# Nanobody design against a bacterial DUF2479 domain-containing protein

Target, a DUF2479 domain-containing protein: MVDRIKLVQNDTGPQIRVVLSDQVTGNPIDLTGATVTLNFREVDGTTALFSRLAFINPEYAPSGIAYIEWEPGDLDVPAGDYEGEIEVVNATGARETIYEKLRFRVREEIA

Starting nanobody, numbered sequentially like the target: QVQLQESGGGLVQPGGSLRLSCAASGTSISTNQMGWYRQAPGKERELVASINSRGRIGYAESVEGRFTISRDNVKNTLYLQMNSLKPEDTAMYYCRDREYESWGQGTQVTVSS

Predicted structure:
């Protein structure tokens, strides 16, 4: 059973800490000077609904740690299941897509 | 369009202080993730301090406790207060609006012993 990160429509409060590792070596990906982007999309979709730049704390960047935080409008999406694909562009411009996707469930906010 | 203008660099003795400024136009820095980067000769550019829209702040281990990032929302200006400067802090310093991939022109900081 796959655990999903539970979100509420239009929330901006949750923070998601991700630890990114090289799939071949198992070592943390050094995020110093890197850009980390979450591409948020519907399950089985091919086009991101939005892309969100992860926060990089330089102290923890060598350990592969980044933080995803939502901006207003990001979670203005229908209730349902979503996935996030993480893309890393390192200091030299090399691009890597993290194979394992984040999984989300968004529920309605109750008015 | 977003424009970033760094200033405040200069020559300083070890142990000295400088405050870098980054004046922004075409965007509001209070709503964007901002960062200070530096690049020493022959080295790759590194992120030394970051601040996001929620006020979360991070520093590189090499500068933590000596550097302070802040912003003035009225002046739409990002700052880097650099204290206890060391020769290894010598670099070109850049500010960046990470939401728009915008860079400033840089300001040189030289710490000479």
């Amino acid at each position: 059973m796959v655990d999903r990160i539970k979100l509420v429509q239009n929330d901006t409060g949750p923070q998601i800490r991700v630890v990114l590792s090289d799939q071949v070596t198992g070592n943390p990906i050094d995020l110093t000077g890197a850009t980390v982007t979450l591409n948020f999309r519907e399950v089985d979709g091919t086009t991101a609904l939005f892309s969100r730049l992860a926060f990089i704390n330089p102290e923890y960047a060598p350990s592969g740690i980044a933080y995803i935080e939502w901006e207003p409008g990001d979670l203005d999406v229908p209730a349902g299941d979503y996935e996030g694909e993480i893309e890393v562009v390192n200091a030299t411009g090399a691009r890597e897509t993290i194979y394992e996707k984040l999984r989300f469930r968004v529920r309605e906010e109750i008015a | 369009q977003v424009q970033l203008q760094e200033s405040g660099g200069g020559l300083v003795q070890p142990g000295g202080s400088l405050r870098l400024s980054c004046a922004a136009s075409g965007t509001s820095i209070s709503t964007n993730q901002m960062g200070w980067y530096r690049q020493a000769p022959g080295k790759e550019r590194e992120l030394v301090a970051s601040i996001n829209s929620r006020g979360r702040i991070g520093y590189a281990e090499s500068v933590e406790g000596r550097f302070t990032i802040s912003r003035d929302n009225v002046k739409n200006t990002l700052y880097l207060q650099m204290n206890s400067l060391k020769p290894e802090d010598t670099a070109m310093y850049y500010c960046r609006d990470r939401e728009y991939e915008s860079w400033g022109q840089g300001t040189q900081v030289t710490v000479s012993s």

Structures and binding effects alike were computed rather than measured, so they may be mistaken.

## Mutant 1: S50A+N52S

S50A+N52S was a better predicted binder than the start, which could not be placed reliably on the target. In CDR2, A50 now packed against target F55 and P58, while S52 rested on F55 and hydrogen-bonded to target E69. Alanine's methyl plausibly suited this nonpolar patch better than a hydroxyl, though neither substitution was tested alone. Both were carried forward.

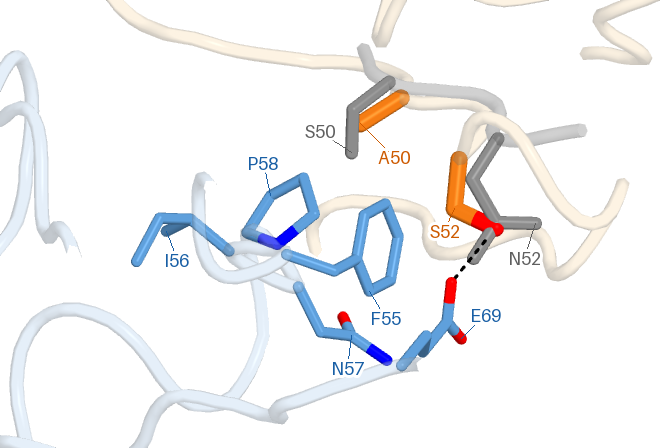
S50A+N52S near target F55, P58 and E69, with old side chains gray, new ones orange and target residues blue. Throughout, dashed lines are the polar contacts of just the one model drawn; the description keeps to bonds found in a majority of the models.

## Mutant 2: R54N+E101R

Predicted affinity fell sharply with R54N+E101R. In the best design so far, CDR2's R54 hydrogen-bonded to the backbone of target T12 and lay against E69, while CDR3's E101 had no consistent contact. The mutant lacked a dependable binding mode, perhaps because asparagine had neither arginine's reach nor its charge.

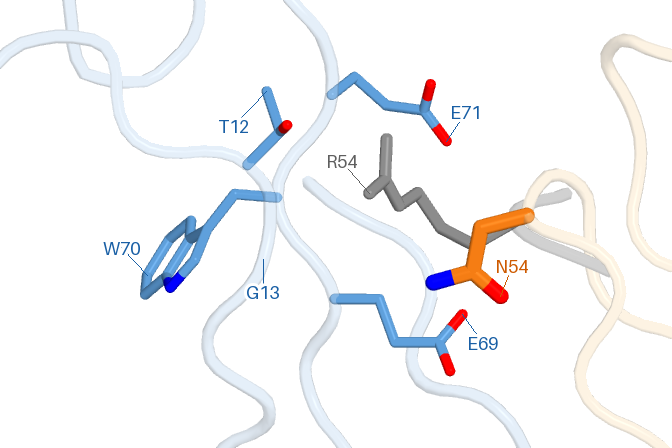
R54N, overlaid on the earlier pose, near target T12, E69 and E71.

## Mutant 3: G58N+R96Y

G58N+R96Y was far inferior by the score. CDR2's G58 had grazed target F55, N57 and P58, whereas CDR3's R96 had no stable partner. The mutant's placement was uncertain; a side chain at binder position 58 may have crowded the target.

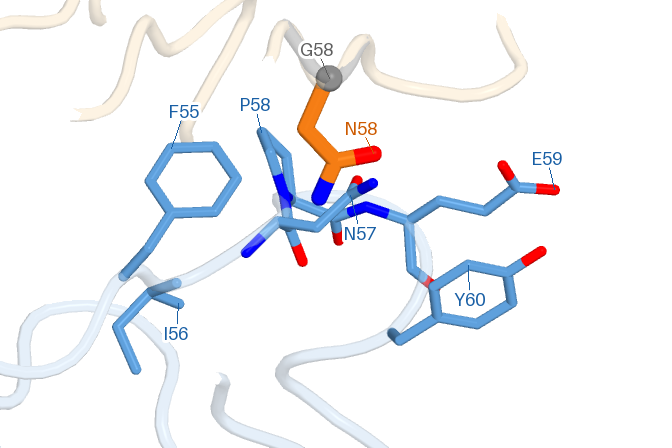
G58N, overlaid on the earlier pose, near target F55, N57 and P58.

## Mutant 4: Y59F+R96K

Y59F+R96K left predicted affinity essentially unchanged and was not kept. CDR2's Y59 had brushed target N57, P58 and E59; F59 formed a backbone-to-backbone hydrogen bond with E59. K96, like the arginine before it, made no lasting contact. The tyrosine hydroxyl appeared dispensable.

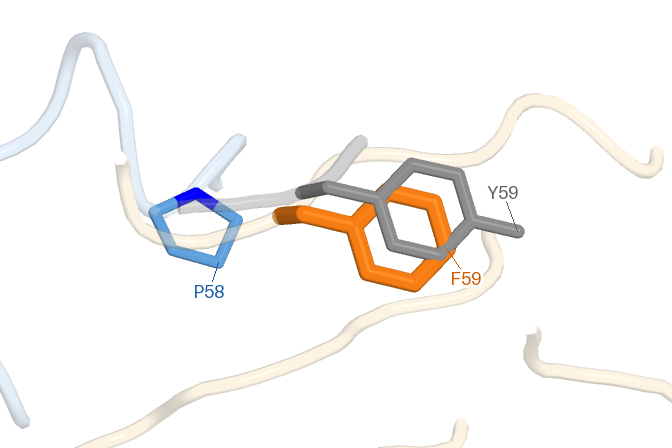
Y59F beside target P58.

## Mutant 5: S53R+R56K

S53R+R56K made a poorer predicted binder. In CDR2, S53 had hydrogen-bonded to target E71, and R56 had packed against target Q15 and formed a salt bridge with E69. Despite added positive charge near these glutamates, the model no longer settled on a complex, suggesting that side-chain shape mattered too.

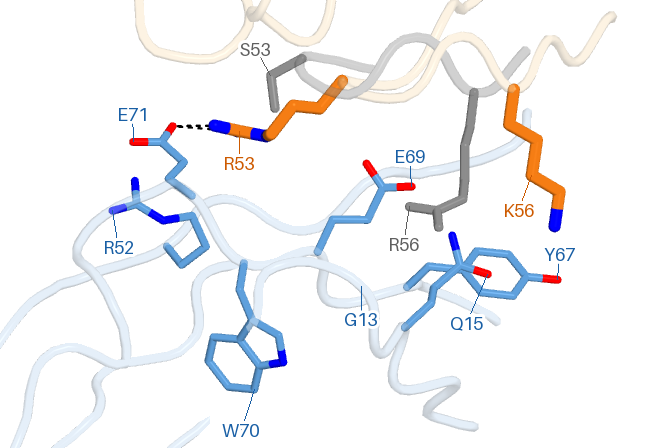
S53R+R56K near target Q15, E69 and E71.

## Mutant 6: Y59H+E99F

With Y59H+E99F, predicted affinity fell. Y59 had only skimmed target N57 to E59, and CDR3's E99 had only skimmed target L53. The mutant could not be positioned with confidence, which the loss of such light contacts did not explain.

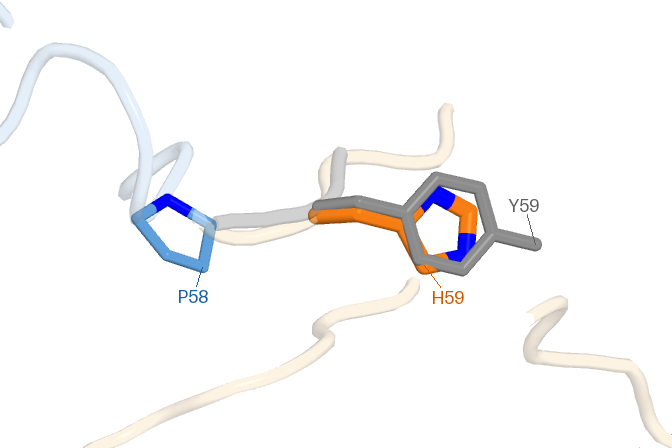
Y59H beside target P58.

## Mutant 7: R56E+G58R

R56E+G58R was a much poorer predicted binder. Binder R56 had formed a salt bridge with target E69, which a glutamate would be expected to repel. Arginine also added bulk where G58 had approached target F55 and P58. Either could have cost the mutant its defined placement.

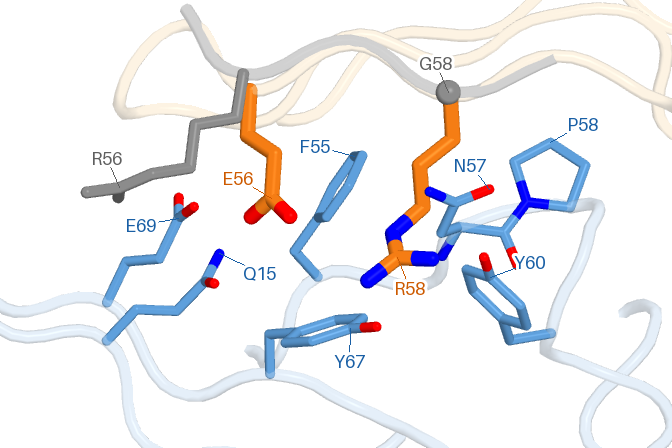
R56E+G58R, overlaid on the earlier pose, near target Q15, F55, P58 and E69.

## Mutant 8: G58L+R98W

Predicted affinity dropped steeply for G58L+R98W. CDR3's R98 had hydrogen-bonded to the backbone of target A34 and leaned on I56, and no reliable complex remained. Polar, charged and nonpolar replacements of binder G58 had now all accompanied large losses, suggesting limited room, although each came with a second substitution.

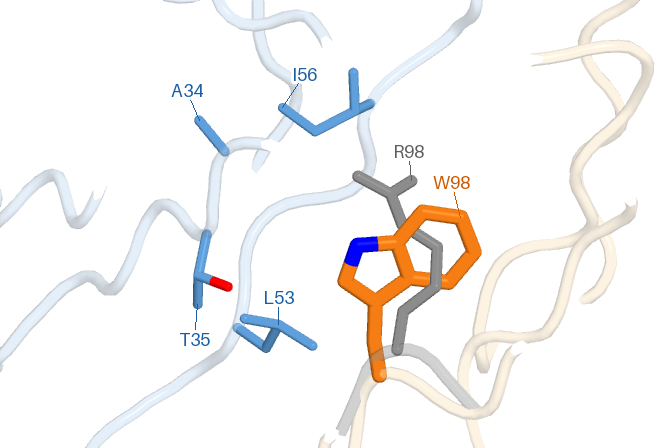
R98W, overlaid on the earlier pose, near target A34, L53 and I56.

## Mutant 9: I51V+Y59W

By the score, I51V+Y59W was inferior. CDR2's I51 had been in faint contact with target F55, and Y59 with target N57 to E59. The mutant's orientation was unresolved. Tryptophan may have been too bulky, or valine may have supported the loop less well; the contacts offered no answer.

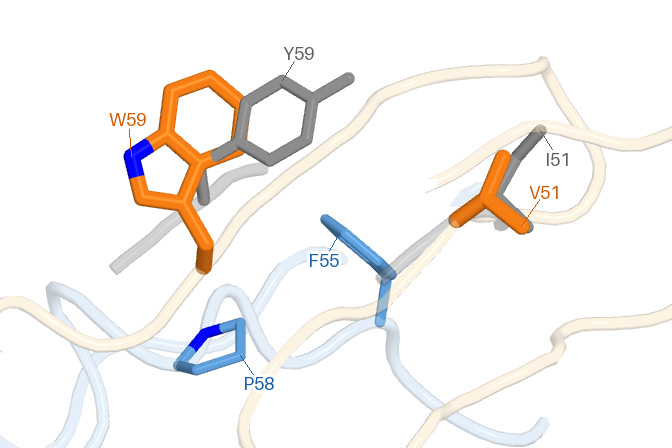
I51V+Y59W near target F55 and P58.

## Mutant 10: R54I+E99D

R54I+E99D was a poorer predicted binder. Isoleucine's side chain could not reproduce R54's hydrogen bond to the target T12 backbone, while aspartate shortened a residue that had merely grazed target L53. The placement became unreliable, more plausibly through loss of the arginine.

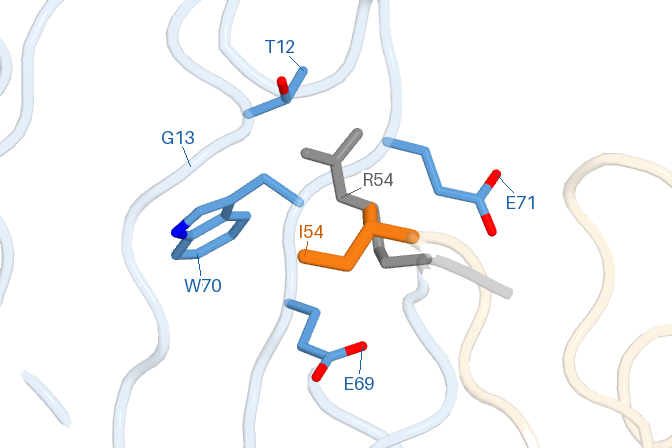
R54I near target T12, E69 and E71.

## Mutant 11: S52D+S53D

Predicted affinity fell a long way with S52D+S53D. The binder's two serines had hydrogen-bonded to target E69 and E71, respectively. Aspartates replaced these donors with negative charges facing an acidic surface, and repulsion probably explained why no convincing complex emerged.

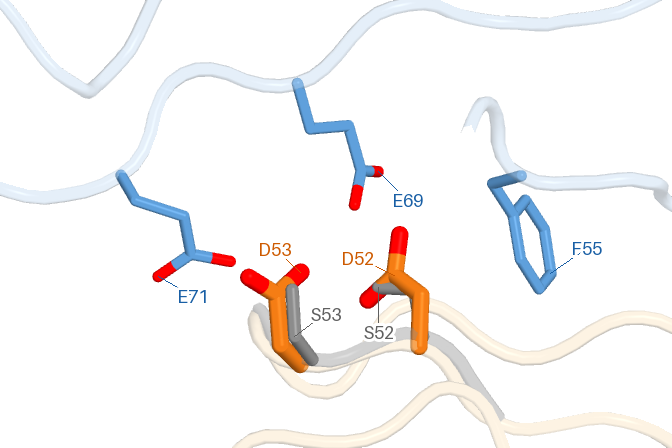
S52D+S53D, overlaid on the earlier pose, near target F55, E69 and E71.

## Mutant 12: S52N+R98E

S52N+R98E was superior by the score and became the best design so far. The restored N52 packed against target F55 and hydrogen-bonded to E69, as serine had. E98 gave up arginine's contacts with target A34 and I56, only brushing T35 and L53.

Elsewhere, binder R54 gained a hydrogen bond to the target W70 backbone, binder R56 exchanged packing on target Q15 for F55, and binder Q33 lost a hydrogen bond to the target L53 backbone. The gain may have reflected this resettling, but could not be assigned to either substitution.

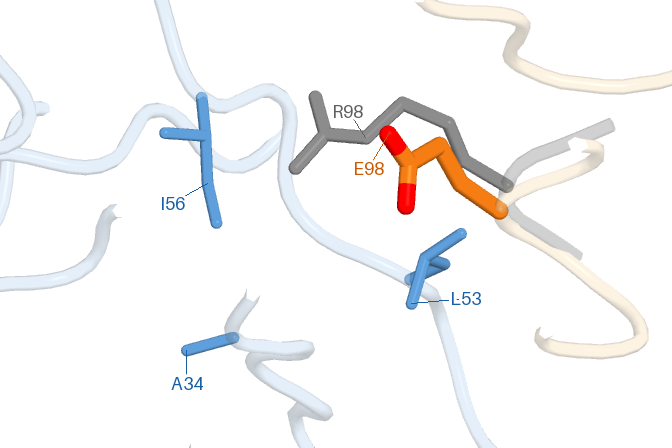
R98E near target A34, L53 and I56.

## Mutant 13: R54I+Y59W

Against this new best, R54I+Y59W was a far poorer predicted binder. R54 had hydrogen-bonded to the backbones of target T12 and W70, and Y59 had by now made a backbone-to-backbone bond with target E59. Like every mutant lacking R54, this one had no trustworthy placement, although tryptophan may have shared the blame.

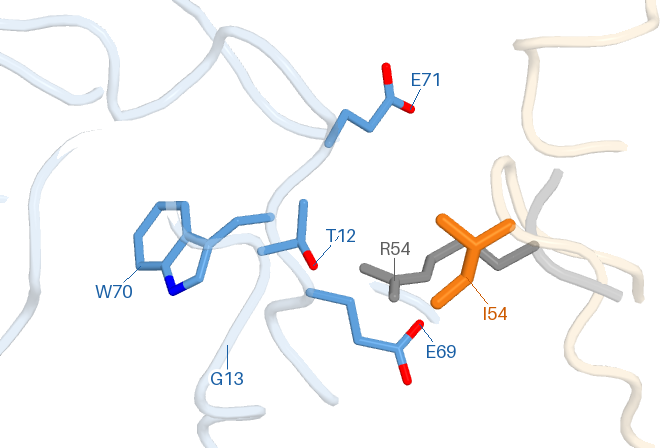
R54I near target T12, E69 and W70.

## Mutant 14: I57A+Y59D

I57A+Y59D lowered predicted affinity. In CDR2, A57 grazed target F55, as isoleucine had, and also N57, while D59 kept the backbone bond with target E59. These similar contacts left the decline unexplained, though an added acid near E59 or lost side-chain bulk could have contributed.

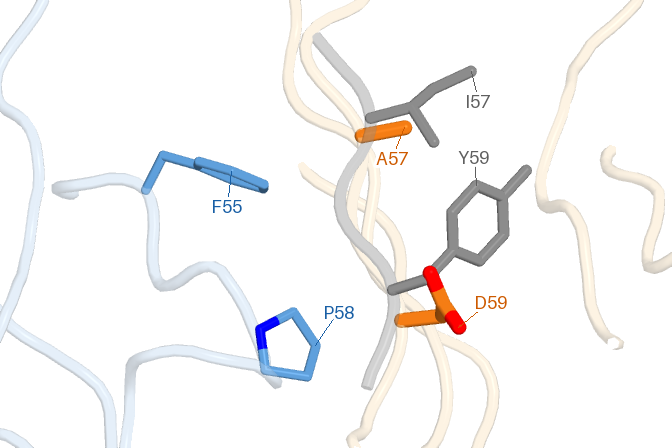
I57A+Y59D near target F55 and P58.

## Mutant 15: A50G+I51T

A50G+I51T was inferior by the score. Where A50 had packed against target F55 and P58, glycine made only glancing contact. T51 brushed F55 just as isoleucine had. Removal of the alanine methyl was the likelier cause, though a polar residue at binder position 51 might also have unsettled the loop.

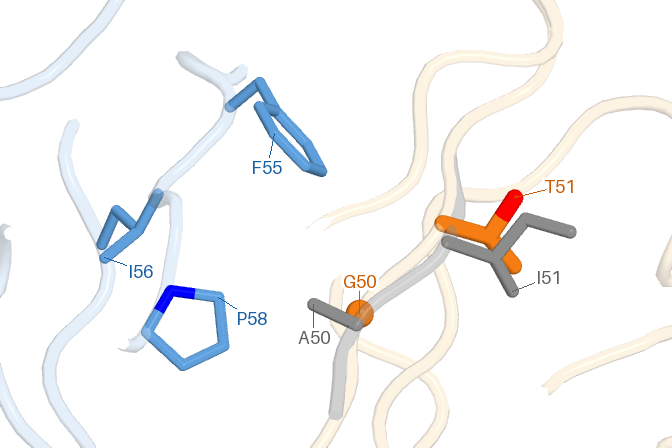
A50G+I51T near target F55, I56 and P58.

## Mutant 16: E99D+E101R

Predicted affinity rose sharply with E99D+E101R, and both substitutions were kept. D99 grazed target L53 as glutamate had. In the best design so far, E101 had come to pack against and hydrogen-bond to target T35; R101 did both and also reached target V89, plausibly through its greater length. Binder R54 shifted its packing from target E69 to E71.

Neither substitution was isolated. Each had appeared earlier in a poorer mutant that also replaced R54, so those pairings, or the earlier background, may have hidden a benefit.

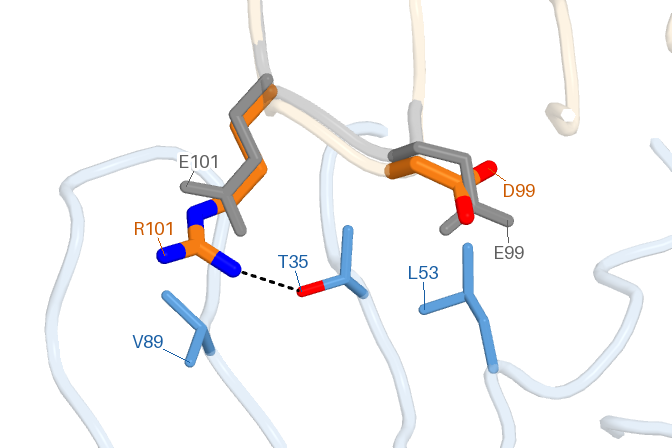
E99D+E101R near target T35, L53 and V89.

## What the predictions favor

Mutant 16 was the best design overall, a far better predicted binder than the start, with a confidently modelled interface. It carried S50A, R98E, E99D and E101R.

Final nanobody: QVQLQESGGGLVQPGGSLRLSCAASGTSISTNQMGWYRQAPGKERELVAAINSRGRIGYAESVEGRFTISRDNVKNTLYLQMNSLKPEDTAMYYCRDEDYRSWGQGTQVTVSS

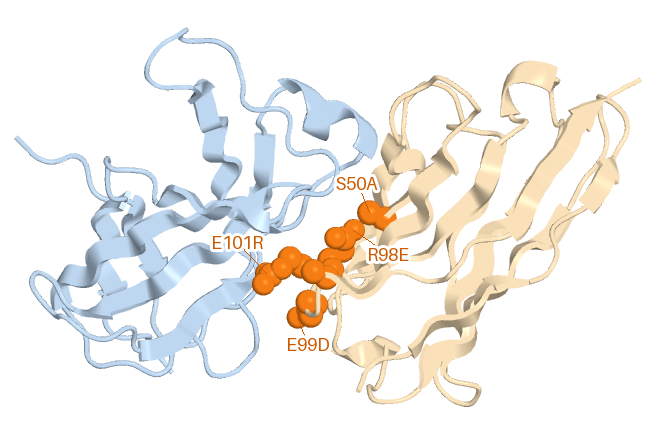
The final complex, with the target pale blue, the binder pale orange and side chains that differ from the start as orange spheres.

The predictions favored CDR2 as the core of the interface. Target F55 and P58 suited a small nonpolar residue at binder position 50, with binder Q33 also packing on F55 and framework L47 on P58. The acidic E69 and E71 of the target suited neutral hydrogen-bond donors at binder positions 52 (asparagine or serine) and 53 (serine), alongside arginines at 54 and 56. Glycine was preferred at binder position 58, and tyrosine or phenylalanine at 59, whose backbone bonded to target E59.

In CDR3, the favored design had acidic residues at 98 and 99, a long R101 spanning target T35 and V89, and R96 hydrogen-bonded to the backbone of target G33, against which framework Y37 packed. Binder E61 and E64 remained near the like-charged target E59, an untested possible weakness.

Since all substitutions came in pairs, these preferences were inferences. On that footing, the predictions argued against acids facing target E69 and E71, replacing binder R54 or R56, adding a side chain at binder position 58, and trimming A50 to glycine.